# Designing a minibinder for a DUF952 protein

The target is a DUF952 domain-containing protein from Acidimicrobiia.

Target sequence: MPGNLYHAAIPEEWERARIAGSYTVSTRERSLDDEGFIHCSYHHQVEQVANNFYADLPDLMLLEIDPTQLNVAVLDENLDGGDERFPHVYGPVPLHAIVAASPWIRSPDGRYVLDAGD

Starting binder: MLRPGEAVNLAEELEPGRYLVLRLAPEPPKEPGYIEVPDPDAEPYRVYARIYDPDDPDEIVEPYDEEELRALREALRRLAERYRRYLRRRR

Folding the sequences together gives this model.
């Protein structure tokens, strides 16, 4: 098991998921229904994802997902033709699978950095 | 709901430990292992499929014996029909 999965969430979308009981956002522009899966990251990948796609936002929620609590497929795929595979969750993430949700504040220089302890 | 330039992937378990991944897209996938499944009803999108094994995600599995090919074709039809019905109901 490669460990927990990570997802950089827009805080408003995380708040909606807390109310709805599950998280269904794939990227900031596409839902689970739009993409078919939710884009996730392994720990070493999530900082680059935040900076590549969310650098214009001042804060995010860093979600940590326990894949053993999912009842849907997690496929390790390279759909973009790059050098890395990423974990893709092919269904909704129930709240009980989200074992941590931490505010992630963009540093003053405009970049997301995983803090010491990550 | 598909928009121009976008793709959607769906996954269906064929048997324990093996998944059929269906991709509807205007362009071929960049990941190797996909084959095109002709489906004129999917235009402007094309239908691509591969088999995925989550225990060995680097393995590209091709269904070569006759029984495997038949099962794959049937699964592809069910998945594509499910997705097209889903899209029509959401419109």
């Amino acid at each position: 098991m490669p460990g927990n999965l990570y997802h950089a969430a827009i805080p408003e979308e995380w708040e909606r998921a807390r109310i709805a009981g599950s998280y269904t956002v794939s990227t900031r522009e596409r839902s689970l229904d739009d993409e078919g899966f939710i884009h996730c990251s392994y720990h070493h990948q999530v900082e680059q994802v935040a900076n590549n796609f969310y650098a214009d936002l001042p804060d995010l929620m860093l979600l940590e997902i326990d894949p053993t609590q999912l009842n849907v497929a997690v496929l390790d795929e390279n759909l973009d033709g790059g050098d890395e595979r990423f974990p893709h969750v092919y269904g909704p993430v129930p709240l009980h699978a989200i074992v941590a949700a931490s505010p992630w504040i963009r540093s003053p220089d405009g970049r997301y950095v995983l803090d010491a302890g990550d | 709901m598909l928009r121009p330039g976008e793709a959607v992937n769906l996954a269906e378990e064929l048997e324990p430990g093996r998944y059929l991944v269906l991709r509807l897209a205007p362009e071929p996938p960049k990941e190797p292992g996909y084959i095109e499944v002709p489906d004129p009803d999917a235009e402007p999108y094309r239908v691509y499929a591969r088999i995925y094994d989550p225990d060995d995600p680097d393995e590209i599995v091709e269904p070569y014996d006759e029984e495997e090919l038949r099962a794959l074709r049937e699964a592809l039809r069910r998945l594509a029909e499910r997705y097209r019905r889903y899209l029509r109901r959401r419109r």

All structures and binding effects here are computed rather than measured, and could be mistaken.

## The binder's N-terminus and second strand

Does L2H/E6R/V8I/A11G strengthen, weaken or preserve predicted binding relative to the starting design, our reference? It weakens it greatly, leaving no reliable pose. In the reference, binder Leu2 grazes target Asp34, Glu6 forms a salt bridge with Arg30, Val8 rests on Glu35, and Ala11 on Tyr90. Charge reversal beside target Arg30 is a plausible culprit, but the substitutions cannot be judged separately.

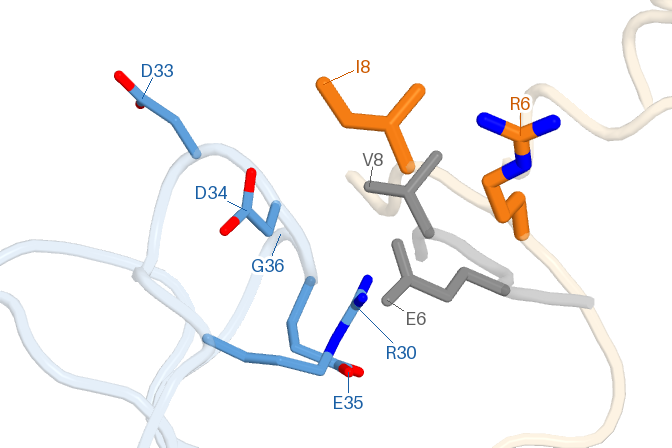
V8I and E6R near target Arg30 and Asp33 to Gly36, with old side chains gray, new ones orange and target residues blue. Here and below, any dashes link polar atoms that lie close in one sampled model; some don't hold up in repeat predictions, and the text doesn't count them.

Does R23H qualify as a predicted improvement? It doesn't; binding is about flat, so the reference stays. Binder Arg23 only brushes target Leu79, and the shorter histidine makes no lasting contact, so there seems little to lose.

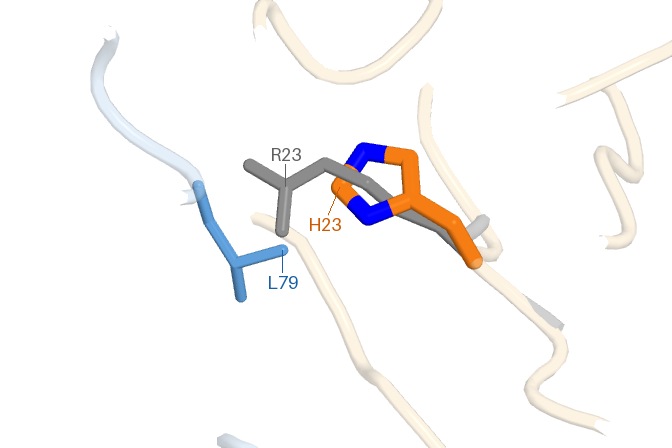
R23H beside target Leu79.

Does V21N compromise modelled binding? Yes, severely, and no convincing pose emerges. Binder Val21, on the second strand, lightly touches target Leu75, Glu77 and Tyr90. A polar amide may suit this partly greasy spot poorly, or unsettle the strand.

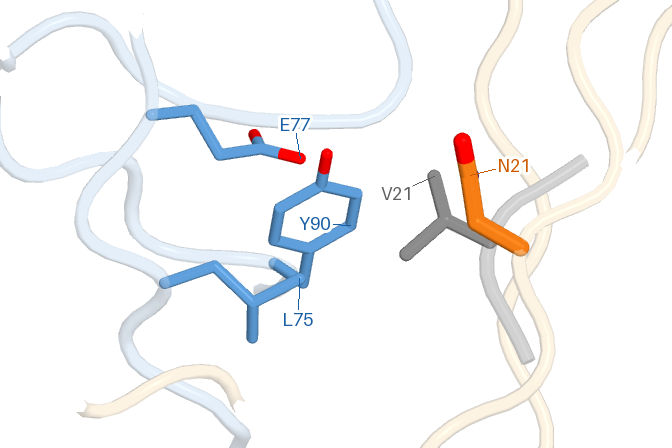
V21N laid onto the reference pose, near target Leu75, Glu77 and Tyr90.

## Around target Leu75 and Asp76

Is P57E predicted to bind more strongly? No, it appears far weaker. The backbone of binder Pro57 hydrogen-bonds to target Arg85, whereas the glutamate loses that bond and sits near Asp76, probably repelling it. Binder Asn9 gains a bond to the target's Glu35 backbone but loses one to Tyr90, and packing on target Glu35 and Asp80 slips.

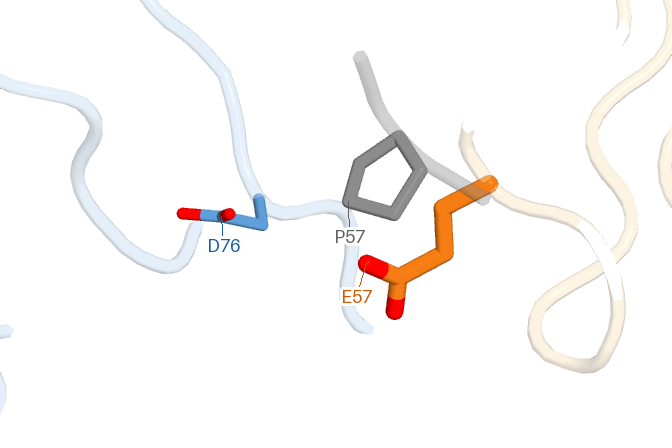
P57E beside target Asp76.

What impact does V21Y have on predicted binding strength? It drops sharply, with no dependable pose. Tyrosine may be too bulky for valine's place by target Leu75, Glu77 and Tyr90. Together with the asparagine result, this suggests a need for something compact and nonpolar.

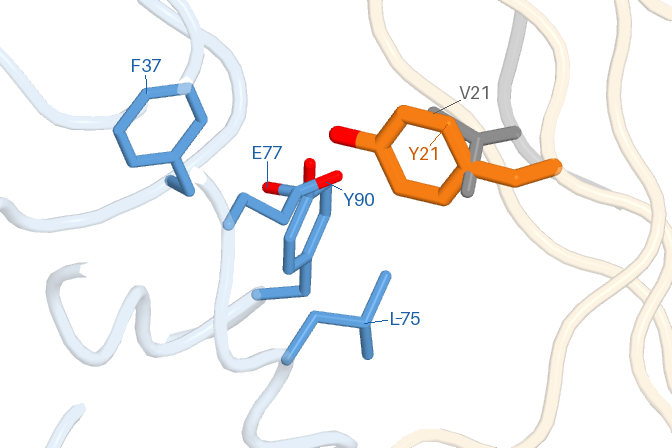
V21Y laid onto the reference pose, near target Phe37, Leu75, Glu77 and Tyr90.

## The first strand and the surrounding loops

Does A7Y leave modelled binding intact? No, it badly impairs it, and the placement becomes uncertain. Binder Ala7 hydrogen-bonds to target Arg30 through its backbone. Tyrosine has the same backbone atoms, so crowding by its ring is the likelier problem.

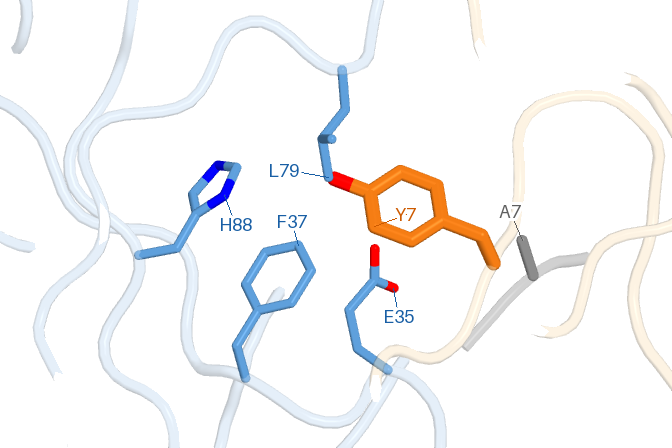
A7Y laid onto the reference pose, near target Glu35, Phe37, Leu79 and His88.

What is the best estimate for A11D? Binding weakens greatly by this estimate, without a credible pose. The methyl of binder Ala11 lies against target Tyr90. Aspartate would have to shed water to bury its charge there, which is probably costly.

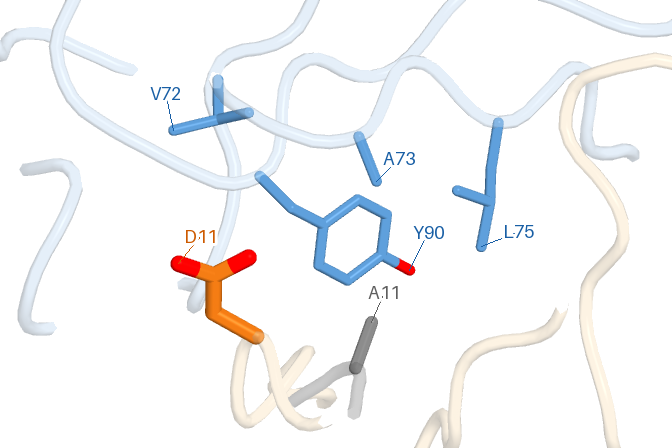
A11D laid onto the reference pose, near target Val72, Ala73, Leu75 and Tyr90.

If only predicted gains count, does R23S/E31K/Y52V/D58E qualify? It doesn't; binding falls steeply and no pose is trustworthy. In the reference, binder Glu31 and Asp58 form salt bridges with target Arg85, Tyr52 lies against Leu75 and Asp76, and Arg23 skims Leu79. Putting lysine near that target arginine or removing the tyrosine ring could each hurt, but this trial cannot apportion blame.

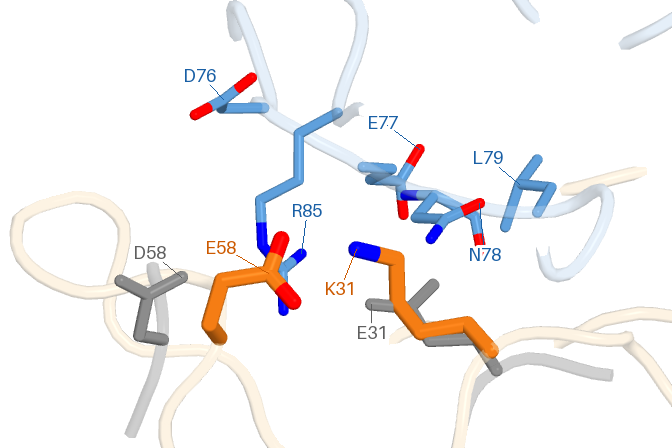
E31K and D58E laid onto the reference pose, near target Asp76 to Leu79 and Arg85.

Is N9W expected to compromise binding? Yes, heavily, with no settled pose. Binder Asn9 pairs backbone to backbone with target Glu35, nestles against Phe37 and Tyr90, and hydrogen-bonds to Tyr90. Tryptophan is probably too large to keep this close fit.

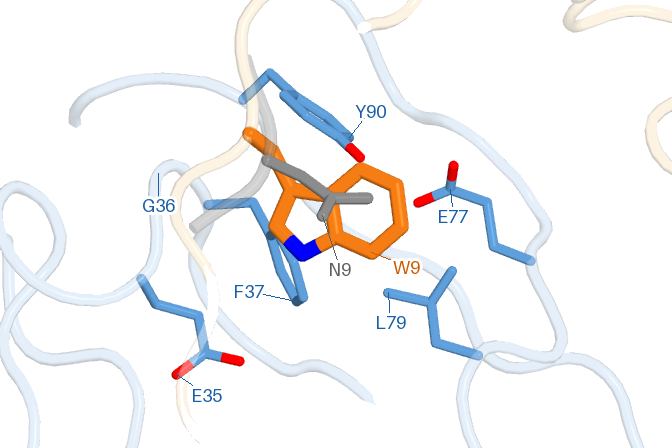
N9W laid onto the reference pose, near target Glu35 to Phe37, Glu77, Leu79 and Tyr90.

Is the V8P variant predicted to bind more tightly? No, it looks much weaker and cannot be placed reliably. Binder Val8 leans on target Glu35. Proline lacks a backbone NH and fits strands poorly, so it may disturb the neighboring Asn9's pairing.

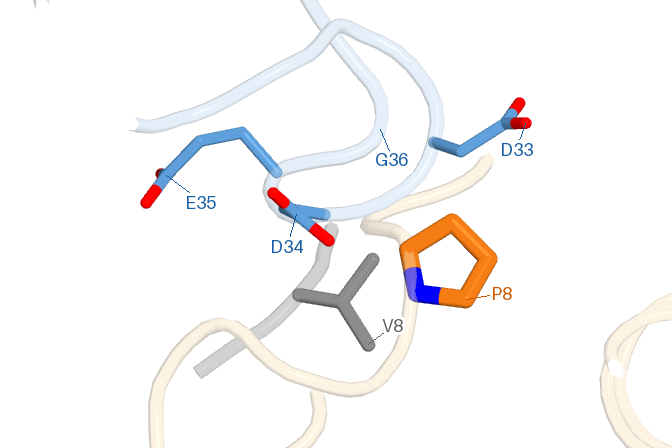
V8P near target Asp33, Asp34, Glu35 and Gly36.

## The third strand and outlying contacts

How does Y52N affect computed binding strength? It decreases greatly, leaving the pose unresolved. Binder Tyr52 covers target Leu75 and Asp76 and hydrogen-bonds to the Asp76 backbone. Asparagine can form hydrogen bonds too, but presumably lacks the reach and broad surface needed.

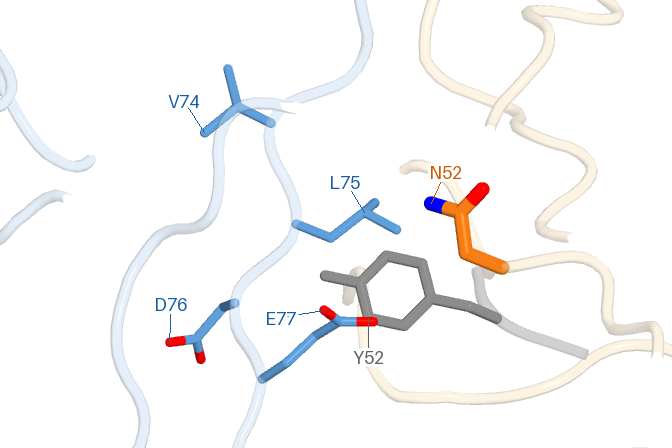
Y52N near target Val74, Leu75, Asp76 and Glu77.

Does predicted binding survive R3Y/K30I/Y52N/Y86E? No, it is severely impaired, with no clear pose. In the reference, binder Arg3 hydrogen-bonds to the backbone of target Glu29, Lys30 lies along Asp80 and Gly81, and Tyr86 meets Asp33. Since Y52N alone does similar damage, we learn little about the other substitutions.

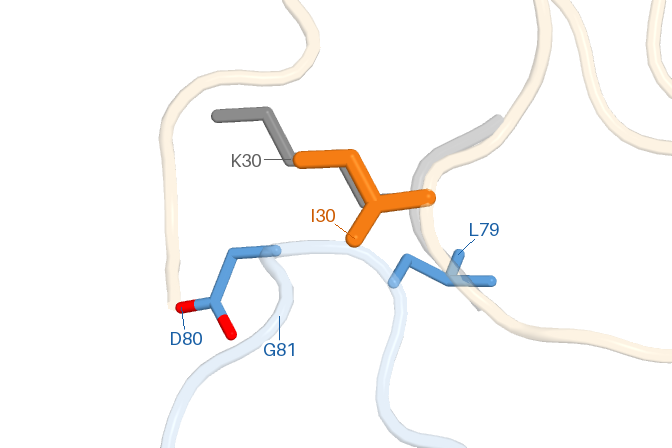
K30I near target Leu79, Asp80 and Gly81.

Does R50K strengthen, weaken or preserve binding? It strengthens it, by this estimate, and the variant becomes the reference. Binder Arg50 sits near target Arg85, while lysine has no persistent target contact, which probably eases repulsion. Elsewhere, binder Arg23 settles on target Leu79 and Arg89 forms a salt bridge with Asp33. Binder Asn9 trades its bond to target Tyr90 for one to the Glu35 backbone, and Val8 loosens from Glu35.

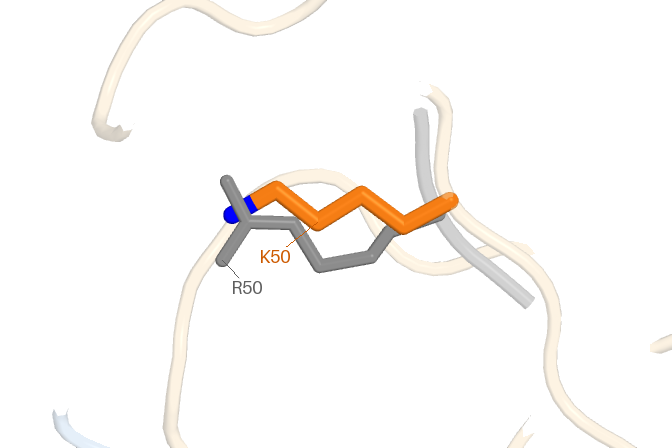
R50K, with no target residue near enough to draw.

## Along the target's acidic helix

Does L2E count as a predicted gain? It doesn't; binding is roughly level and the reference stands. Neither leucine nor glutamate at this binder position holds on to the target. Binder Tyr86 gains a hydrogen bond to the backbone of target Asp34, while Arg90 approaches the like-charged target Arg30.

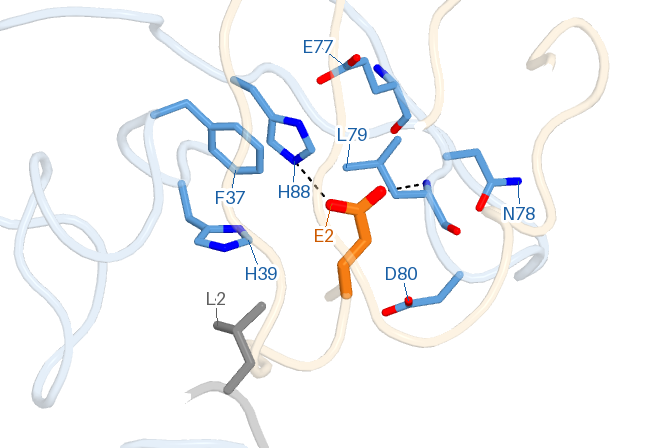
L2E with the old binder laid onto the new pose, near target Phe37, His39, Glu77 to Asp80 and His88.

Does V8R compromise modelled binding relative to the reference? Yes, it plainly does. Binder Val8 now only skims target Asp34 and Glu35, whereas arginine lies across Asp34 to Gly36 and hydrogen-bonds to the Asp33 backbone. However, binder Asn9 switches its bond from the target's Glu35 backbone back to Tyr90. As with proline, the cost may come from disturbing the strand.

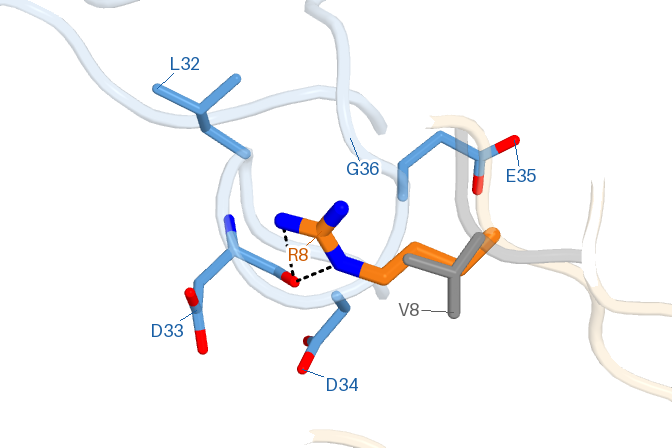
V8R near target Leu32 to Gly36.

## Peripheral loops and the binder's helix

Is A42F predicted to bind more strongly? Yes, it appears stronger, and becomes the reference. Neither side chain at this binder loop position makes steady contact with the target. Binder Arg89 shifts its salt bridge from target Asp33 to Asp34, and Asn9 stops packing on Tyr90, but these changes do not explain the gain.

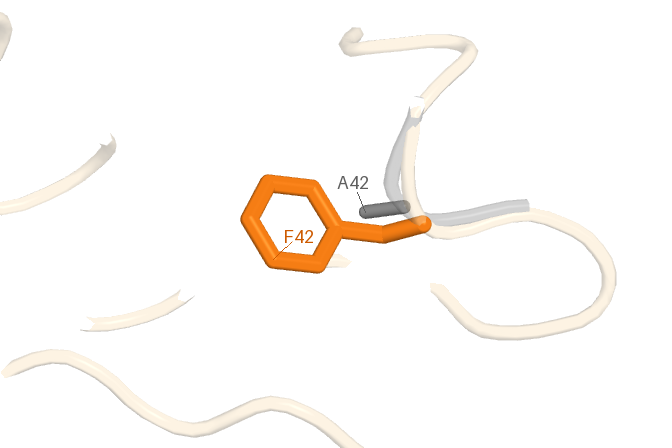
A42F, with no target residue close enough to show.

What does P40D/D53N/P54E/Y86L do to predicted binding strength? It increases it, and all these substitutions enter the reference. Binder positions 40, 53 and 54 have no stable target contact before or after. On the binder's helix, Tyr86 rests against target Asp34, which leucine only grazes. The contacts offer no clear explanation, and no single substitution can take the credit.

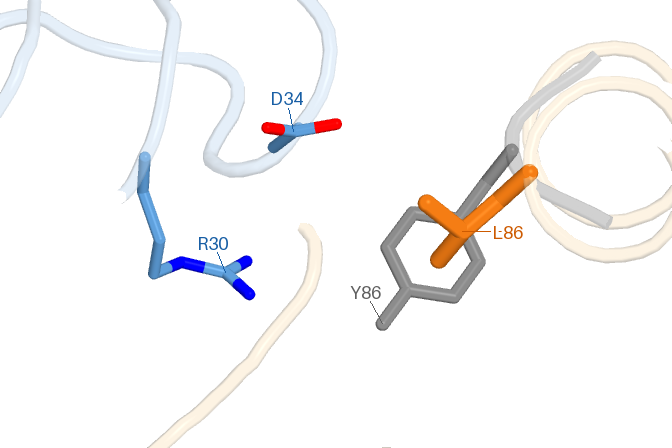
Y86L near target Arg30 and Asp34.

Does D58N leave predicted binding intact? Yes, essentially untouched, and the reference is kept. Binder Asp58's salt bridge with target Arg85 gives way to a faint touch from asparagine, and binder Glu31 stops packing on target Asn78. The bridge seems dispensable, perhaps because Glu31 also pairs with that arginine.

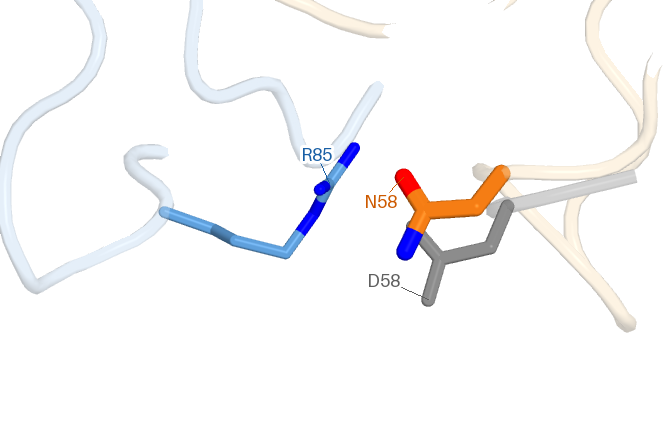
D58N beside target Arg85.

## What this target wants

The best design carries P40D/A42F/R50K/D53N/P54E/Y86L. It is predicted to bind far better than the start, with a confidently modelled interface.

Final binder: MLRPGEAVNLAEELEPGRYLVLRLAPEPPKEPGYIEVPDDDFEPYRVYAKIYNEDDPDEIVEPYDEEELRALREALRRLAERYRRLLRRRR

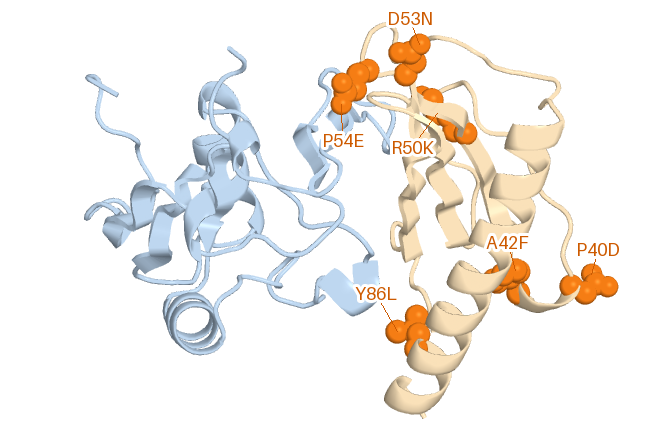
The final complex, with the target pale blue, the binder pale orange and side chains that differ from the start as orange spheres.

The predictions favor a close fit around the binder's first two strands. Binder Asn9 hydrogen-bonds with target Glu35 and packs on Phe37, flanked by small Ala7 at target Arg30 and Ala11 at Tyr90. Valine is preferred to the single substitutions tried at binder positions 8 and 21. At 52, the favored side chain is tyrosine, which covers target Leu75 and reaches the Asp76 backbone.

Around this core, the final model pairs opposite charges: binder Glu6 with target Arg30, Glu31 and Asp58 with target Arg85, and the arginines of the binder's helix with target Asp33 and Asp34. Binder Arg23, Glu31 and Tyr34 gather on target Leu79. Most of these contacts are not tested individually, and Arg23 and Asp58 appear replaceable.

The predictions argue against bulky rings at binder positions 7, 9 and 21, proline or arginine at 8, aspartate at 11, and asparagine at 21 or 52. They also disfavor like charges in close quarters, as with binder Glu57 by target Asp76 or binder Arg50 by target Arg85. The modelled gains come from the margins of the interface and beyond, with the core residues left in place.